# Fitting a nanobody to a helical site on a tail assembly chaperone

How should a binder cover a surface that is partly oily and partly polar? The target, a tail assembly chaperone from Streptomyces, presents helices on which leucines, alanines and aromatic rings lie close to glutamines and glutamates. A nanobody must bury the nonpolar groups without depriving the polar ones of hydrogen bonds. All structures and binding effects here are model predictions, and experiments could show something different.

Target sequence: MASYSLDDIRAAAERKYGSTDIEVGGEAVRLLNPLRLPKARRDALLTLQEQMGKEDSDQAELLSEAIRTVAQSEKAAAKLLDEVDGDLAILAEIFGHYGESTQAGEASASQG

Starting nanobody: EVQLVESGGGLVQAGGSLRLSCVASGITSSMLAMAWYRQPPGNERDWVATIIKDDTYYADSVKGRFTVSRDNAKNTLYLQMNSLEPEDTATYYCWDILTFIWGQGTLVTVSS

The two are predicted to dock like this:
């Protein structure tokens, strides 16, 4: 008969849904996998996607807000965003690497 | 309900070309902040290219060979792959950056 500790389950989730760590000033800024976010934060990302579709949207600001939404803390996000200073190319690079660590299947599981 | 579906993969000889498509279905994504990734057999997922509105960004390994583009009228993202090399062999995925929706992938095999 097998039983599972919560610590074992947490360790499995961390291995599968790990964060993307970006070093800023000798400290790691962690961008959390979306499955590690509370529902309210995941919902905020959907709102940003809708705003990105608007004709006059500010892409750098929307991606910066996405970083604030997925970062481990507001302080960590601010540290990273201060260094980025609204540079779209840097934001694109960050999200490129963030995608590498993100497990994809859960968001695309629904089949119409 | 939103689903991304890749197509256009297949077997191609080194030096050849392929164009991949990623079509959004269901409730429409804006497709304004999208990326392509690839997962070589037995390896981790690697970032390939990103498009944010009209700006494109590429991993160094594909610069000058791959081109990402978008047709908003068709809700379709494209990846044009030229001068293919065996190391480009992978399953290719598209990803909606702000919604974290992934496609199911299309296999590209480049033979030497």

Numbering is sequential along each chain and follows no antibody scheme. Mutations are always in the binder, and each design is compared with the parent, the best design so far.

## CDR2 and CDR1

Y57E replaces a CDR2 tyrosine that lies against target Leu88, Ala89 and Ala92. The predicted loss is large, with no reliable binding pose. A carboxylate probably cannot stand in for a ring on this nonpolar patch.

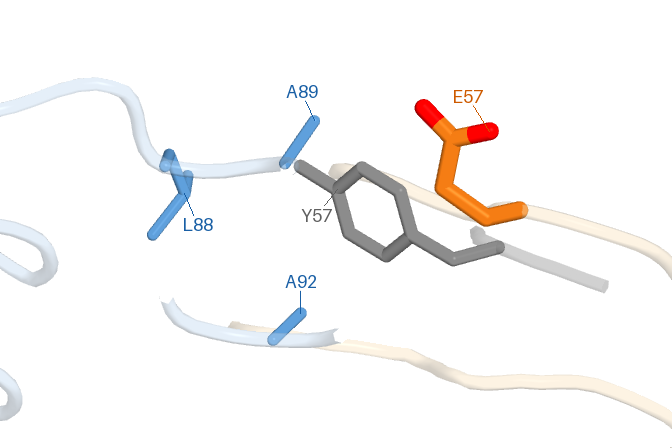
Y57E beside target Leu88, Ala89 and Ala92, with the old side chain gray, the new one orange and target residues blue. Here and below, any dashes link polar atoms that lie close in one sampled model; only those that persist from model to model count as bonds in the text.

L32D changes a CDR1 leucine touching target Met52 and Gly53. The modelled interface improves, and this design becomes the parent. The aspartate keeps only the Met52 contact, while binder Ser29 gains a hydrogen bond to target Gln49 and binder Lys53 gains one to the backbone of target Lys54. The benefit may come from these neighbouring adjustments.

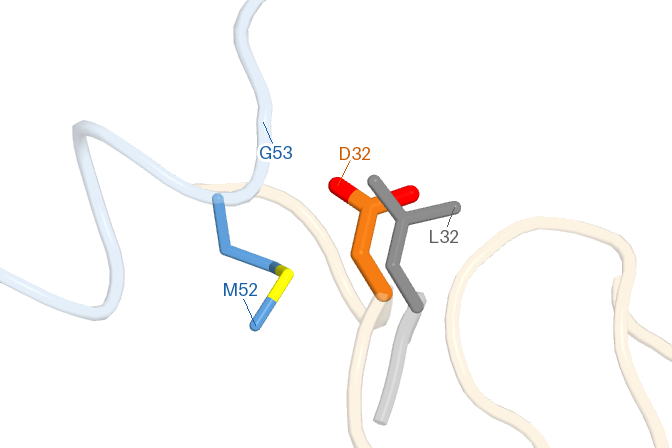
L32D with target Met52 and Gly53.

I52F puts a ring in place of the CDR2 isoleucine nestled among target Gln59, Leu63, Leu88 and Ala92. The modelled interaction gets much weaker, and the binder's placement becomes uncertain. The ring may not fit the surroundings this parent provides.

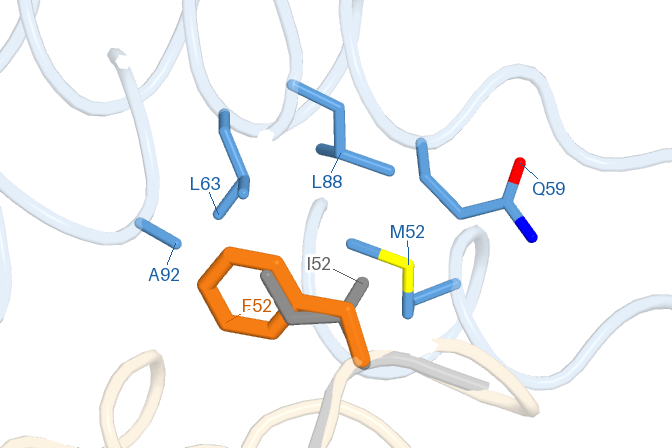
I52F overlaid on the parent's pose, near target Gln59, Leu63, Leu88 and Ala92.

K53L removes a CDR2 lysine that hydrogen-bonds to target Ser57 and the backbone of target Met52 and Lys54, and also touches target Gln59. A large predicted loss follows, without a dependable pose. Leucine's side chain cannot donate those hydrogen bonds, which likely matters.

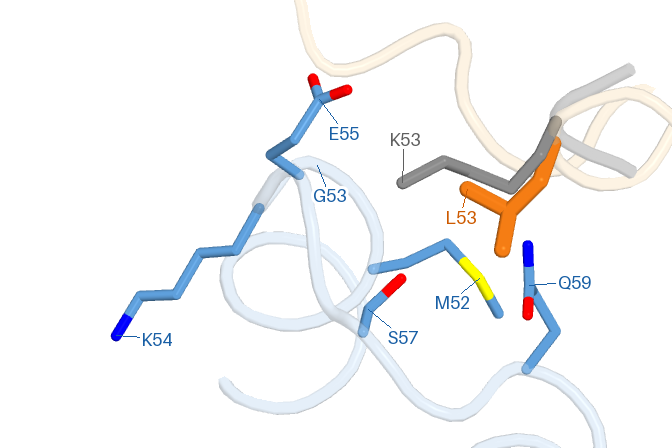
K53L overlaid on the parent's pose, near target Met52, Lys54, Ser57 and Gln59.

S29E and I52D introduce acids where the serine bonds to target Gln49 and the isoleucine meets target Leu63 and Leu88. The modelled interface deteriorates sharply, leaving no trustworthy arrangement. Burying charge among leucines is a plausible cause, though either mutation could contribute.

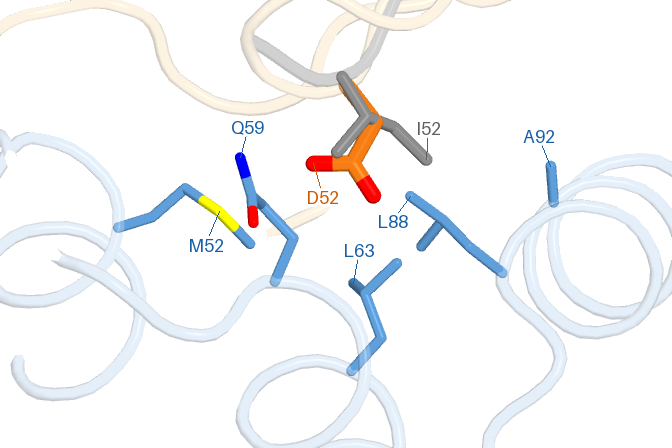
I52D overlaid on the parent's pose, near target Leu63, Leu88 and Ala92.

## Contacts across the three loops

I97W and F100M alter CDR3, where the isoleucine touches target Phe95 and the phenylalanine meets target Pro34, Leu45, Val70 and Tyr98. The pair brings a large predicted loss, and the complex is no longer well defined. Tryptophan may be too bulky, but its effect cannot be separated from methionine's.

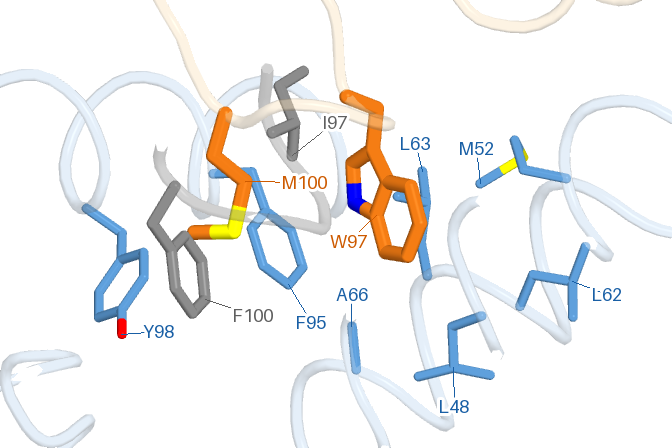
I97W and F100M, with target residues including Leu63, Phe95 and Tyr98.

S29W and T99D replace the serine bonded to target Gln49 and a CDR3 threonine resting against target Leu46. The modelled interaction is far weaker, with no credible pose. Crowding at position 29 or charge beside the leucine could each be responsible.

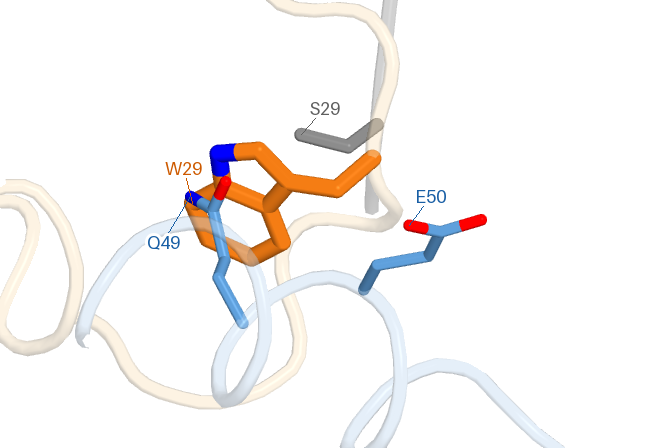
S29W overlaid on the parent's pose, near target Gln49 and Glu50.

K53T substitutes a small polar residue for the lysine bonded to target Met52, Lys54 and Ser57. Again the predicted loss is large and the pose unresolved. Together with K53L, this suggests that the position needs both reach and a hydrogen-bond donor.

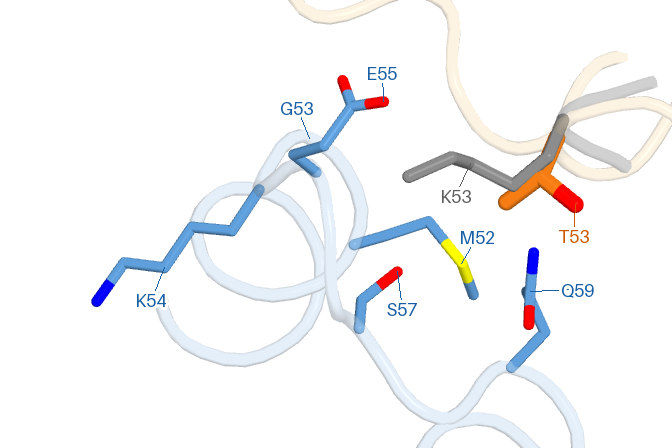
K53T overlaid on the parent's pose, near target Met52, Lys54 and Ser57.

I52T keeps the branched shape of the isoleucine facing target Leu63, Leu88 and Ala92, but shortens it and adds a hydroxyl. The modelled interface deteriorates greatly, and no placement is convincing. Threonine probably offers these residues too little nonpolar surface.

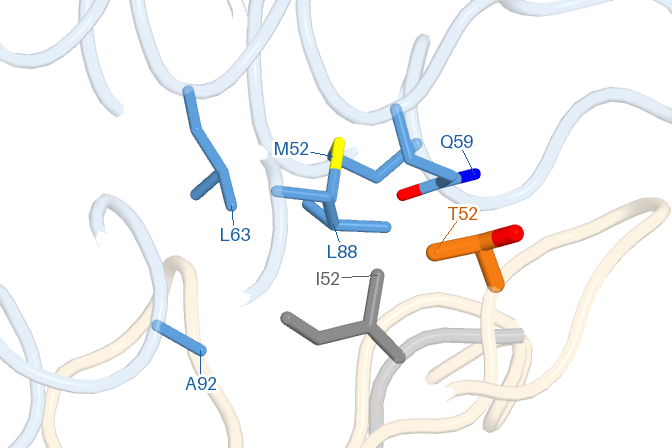
I52T among target Gln59, Leu63, Leu88 and Ala92.

S29M and S30Y enlarge adjacent CDR1 serines, the first bonded to target Gln49 and the second only grazing target Gln49 and Gly53. The result is a large predicted loss with an uncertain pose. Every replacement of binder Ser29 has been larger and paired with another mutation, so a preference for small size remains tentative.

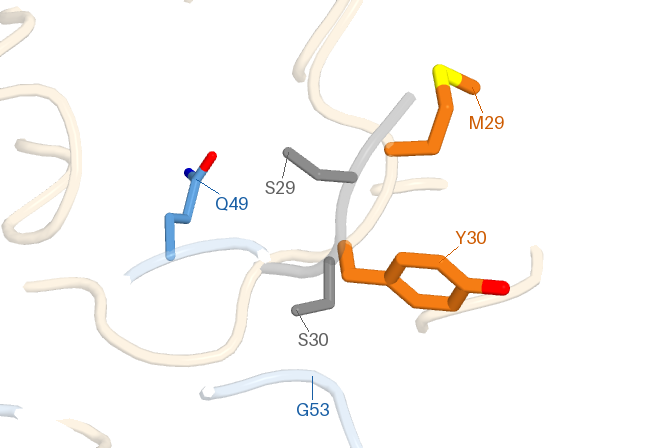
S29M and S30Y overlaid on the parent's pose, near target Gln49 and Gly53.

I52L and T99S are conservative changes to the isoleucine touching target Gln59, Leu63, Leu88 and Ala92 and the threonine touching target Leu46. The modelled interaction gets weaker. Binder Leu52 retains only the target leucines, binder Ser99 hardly reaches Leu46, and binder Ser29 loses its hydrogen bond. Thinner packing at either position may explain the loss, and the L32D design remains the parent.

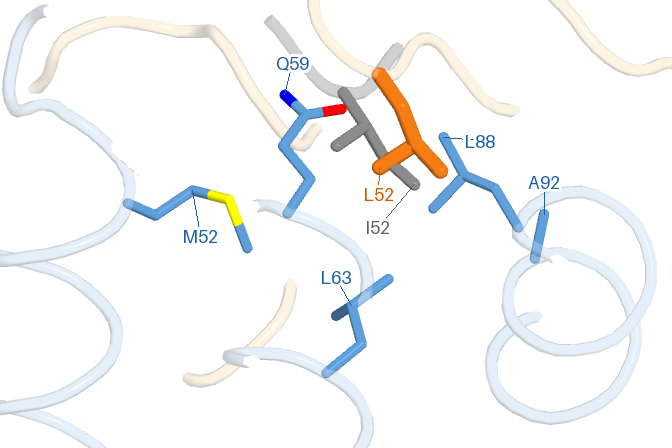
I52L among target Gln59, Leu63, Leu88 and Ala92.

## CDR3 and the helix bearing target Leu45 and Met52

L98E puts a charge in place of a leucine contacting target Gln49, Met52 and Leu63. The predicted loss is large, and the binder finds no reliable position. Shielding a carboxylate from water in this mostly nonpolar spot is probably costly.

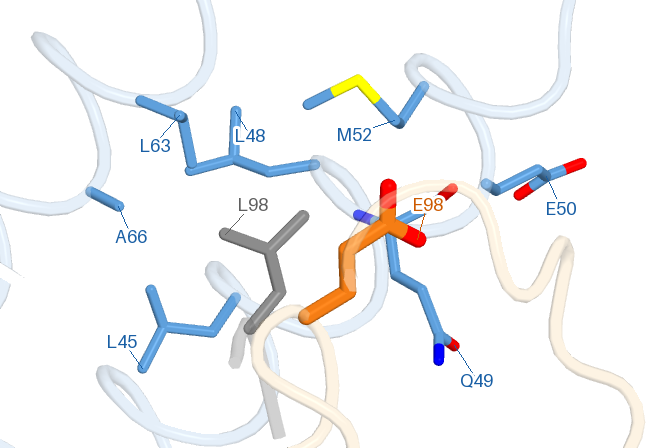
L98E overlaid on the parent's pose, near target Gln49, Met52 and Leu63.

L98F and F100L exchange that same leucine and the phenylalanine lying against target Pro34, Leu45, Val70 and Tyr98. The exchange yields a predicted gain, and both mutations pass into the new parent. Binder Phe98 keeps the leucine's contacts and extends to target Leu48, Leu62 and Ala66, while binder Leu100 retains Pro34 and Leu45. In the framework, binder Arg45 gains a hydrogen bond to the backbone of target Thr102. Better filling by the ring is an attractive explanation, although neither mutation is tested alone.

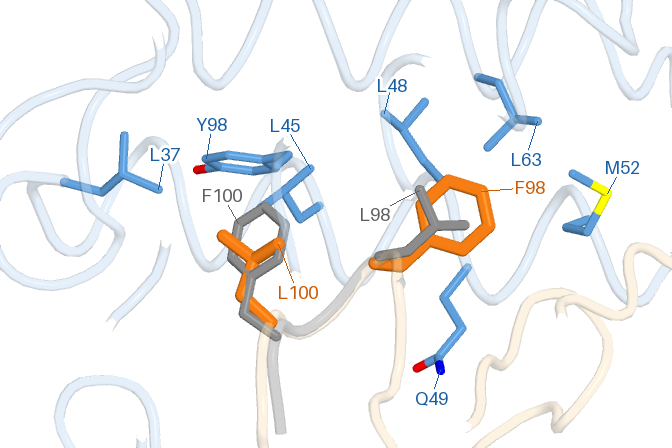
L98F and F100L, with target Leu45, Leu48, Met52, Leu63 and Tyr98.

## CDR2 and its neighbours around target Leu88

I52Q and W95L replace the isoleucine beside target Leu63 and Leu88 and a CDR3 tryptophan covering target Phe95, Tyr98 and Gly99. The modelled interaction weakens severely, and the pose is in doubt. An amide among leucines and the removal of a broad ring could both contribute.

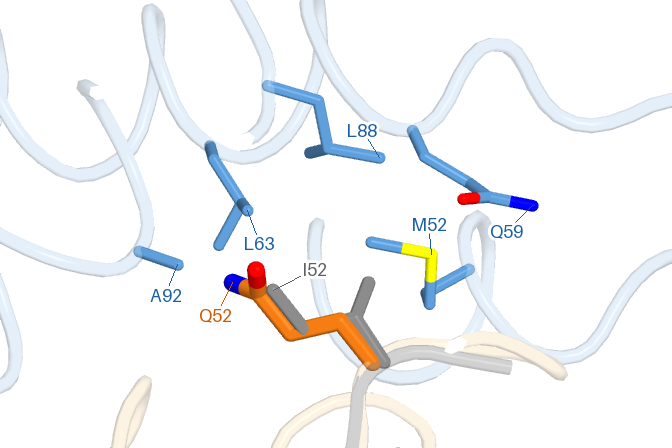
I52Q overlaid on the parent's pose, near target Leu63, Leu88 and Ala92.

D32I and D55L make two aspartates nonpolar, one touching target Met52 and the other just brushing target Gln59 and Leu88. The modelled interface deteriorates substantially. Binder Ile32 adds a contact with target Gly53, as the original leucine had, while binder Leu55 remains peripheral. Binder Ile52 loses target Gln59 and Leu88, and binder Lys53 loses its bond to the target Met52 backbone. The added hydrophobic surface seems to disturb the neighbours more than it helps.

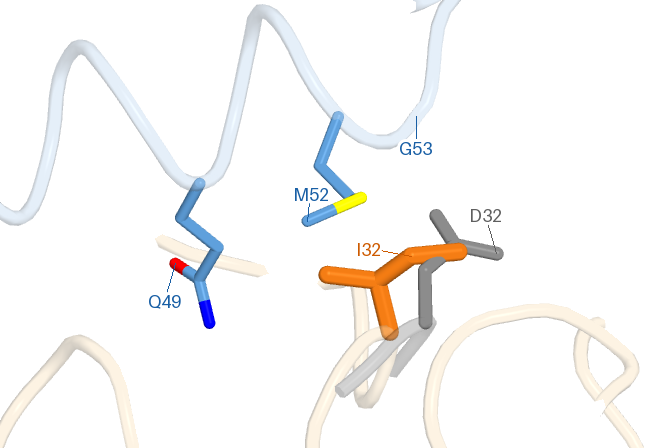
D32I with target Gln49, Met52 and Gly53.

I52F and Y57F change the isoleucine contacting target Gln59, Leu63, Leu88 and Ala92 and the tyrosine now touching target Ala89 and Ala92. The modelled interaction gets stronger, making this design the parent. Binder Phe52 gives up Gln59 but reaches target Leu91, and binder Phe57 covers Leu88 as well as the alanines. Binder Asp55 now hydrogen-bonds to Gln59, and binder Thr50 meets Ala92.

Alone, I52F gives a large predicted loss in an earlier parent, so context matters. Removing the tyrosine hydroxyl may let the rings settle together, but the intervening CDR3 mutations could also be involved.

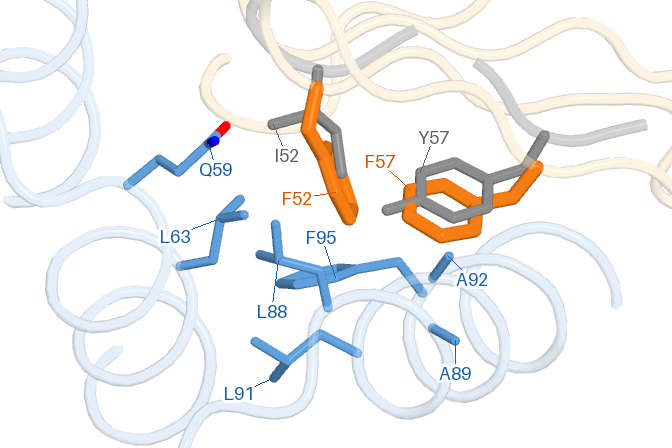
I52F and Y57F, with target Leu63, Leu88, Ala89, Leu91 and Ala92.

F57M and F98Y alter the ring over target Leu88, Ala89 and Ala92 and the ring amid target Leu48, Gln49, Met52, Leu62, Leu63 and Ala66. A large predicted loss results, with no secure pose. Methionine lacks a flat face and tyrosine may bury an unpaired hydroxyl, so either could be at fault.

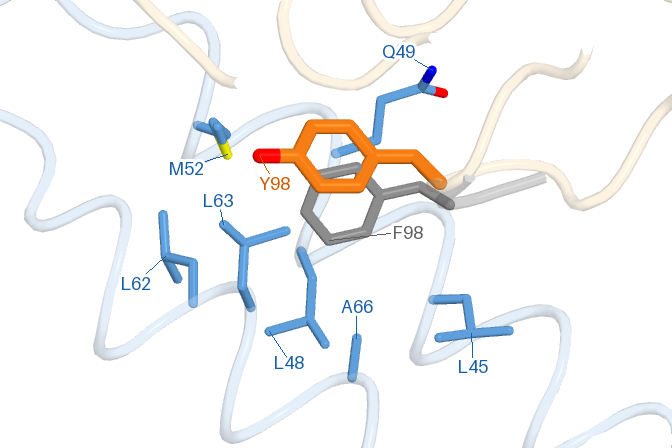
F98Y overlaid on the parent's pose, near target Leu48, Met52, Leu62, Leu63 and Ala66.

F52L shrinks the ring contacting target Leu63, Leu88, Leu91 and Ala92. The modelled interface deteriorates, so the parent stays. Leucine reaches only Leu63 and Leu88, and both the binder Thr50 contact and the binder Asp55 hydrogen bond disappear. This single mutation suggests that, in these surroundings, phenylalanine fills the space better.

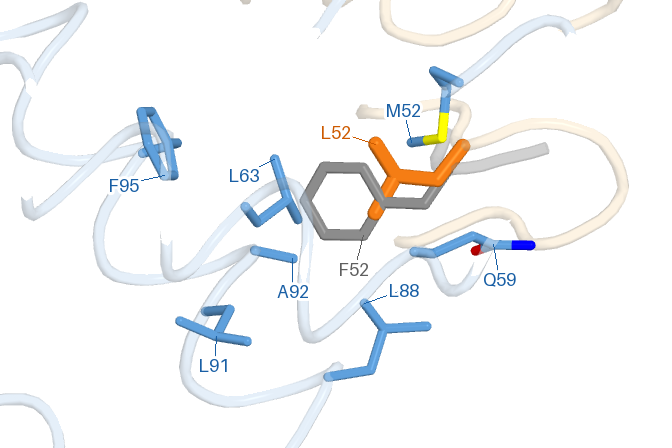
F52L among target Leu63, Leu88, Leu91 and Ala92.

## What this target wants from a binder

The best design carries L32D, I52F, Y57F, L98F and F100L. Its pose is modelled with confidence, and its predicted gain over the start is large.

Final nanobody: EVQLVESGGGLVQAGGSLRLSCVASGITSSMDAMAWYRQPPGNERDWVATIFKDDTFYADSVKGRFTVSRDNAKNTLYLQMNSLEPEDTATYYCWDIFTLIWGQGTLVTVSS

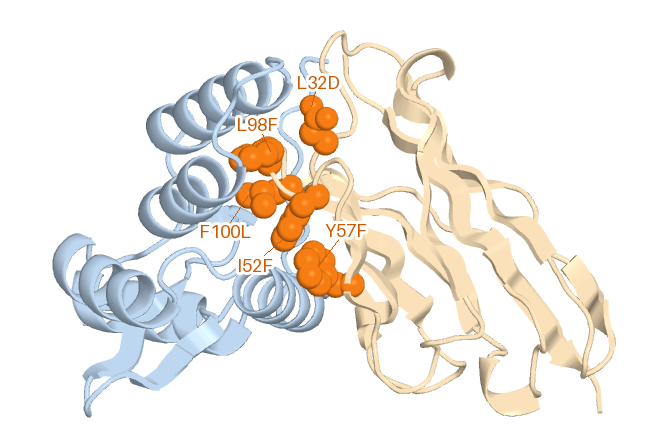
The final complex, with the target pale blue, the binder pale orange and side chains that differ from the start as orange spheres.

The predictions favor a nonpolar centre. Binder Phe98 fills the space around target Leu48, Met52, Leu62 and Leu63, with binder Leu100 against target Pro34 and Leu45. Binder Phe52 and Phe57 together cover target Leu88 and Ala92, although the ring at 52 is favored only alongside the other mutations. Binder Trp95 and Ile97 meet target Phe95, while framework Tyr37 and Trp47, never varied, hold the stretch around target Gly96 and Glu100.

At the edges, the predictions favor polar residues: a long donor at binder Lys53 for the target loop around Lys54 and Ser57, aspartate at binder position 32 and probably 55, and, tentatively, small residues at 29 and 30. They disfavor charge at binder positions 57 and 98, polar side chains at 52, and replacing the edge residues with hydrophobic ones.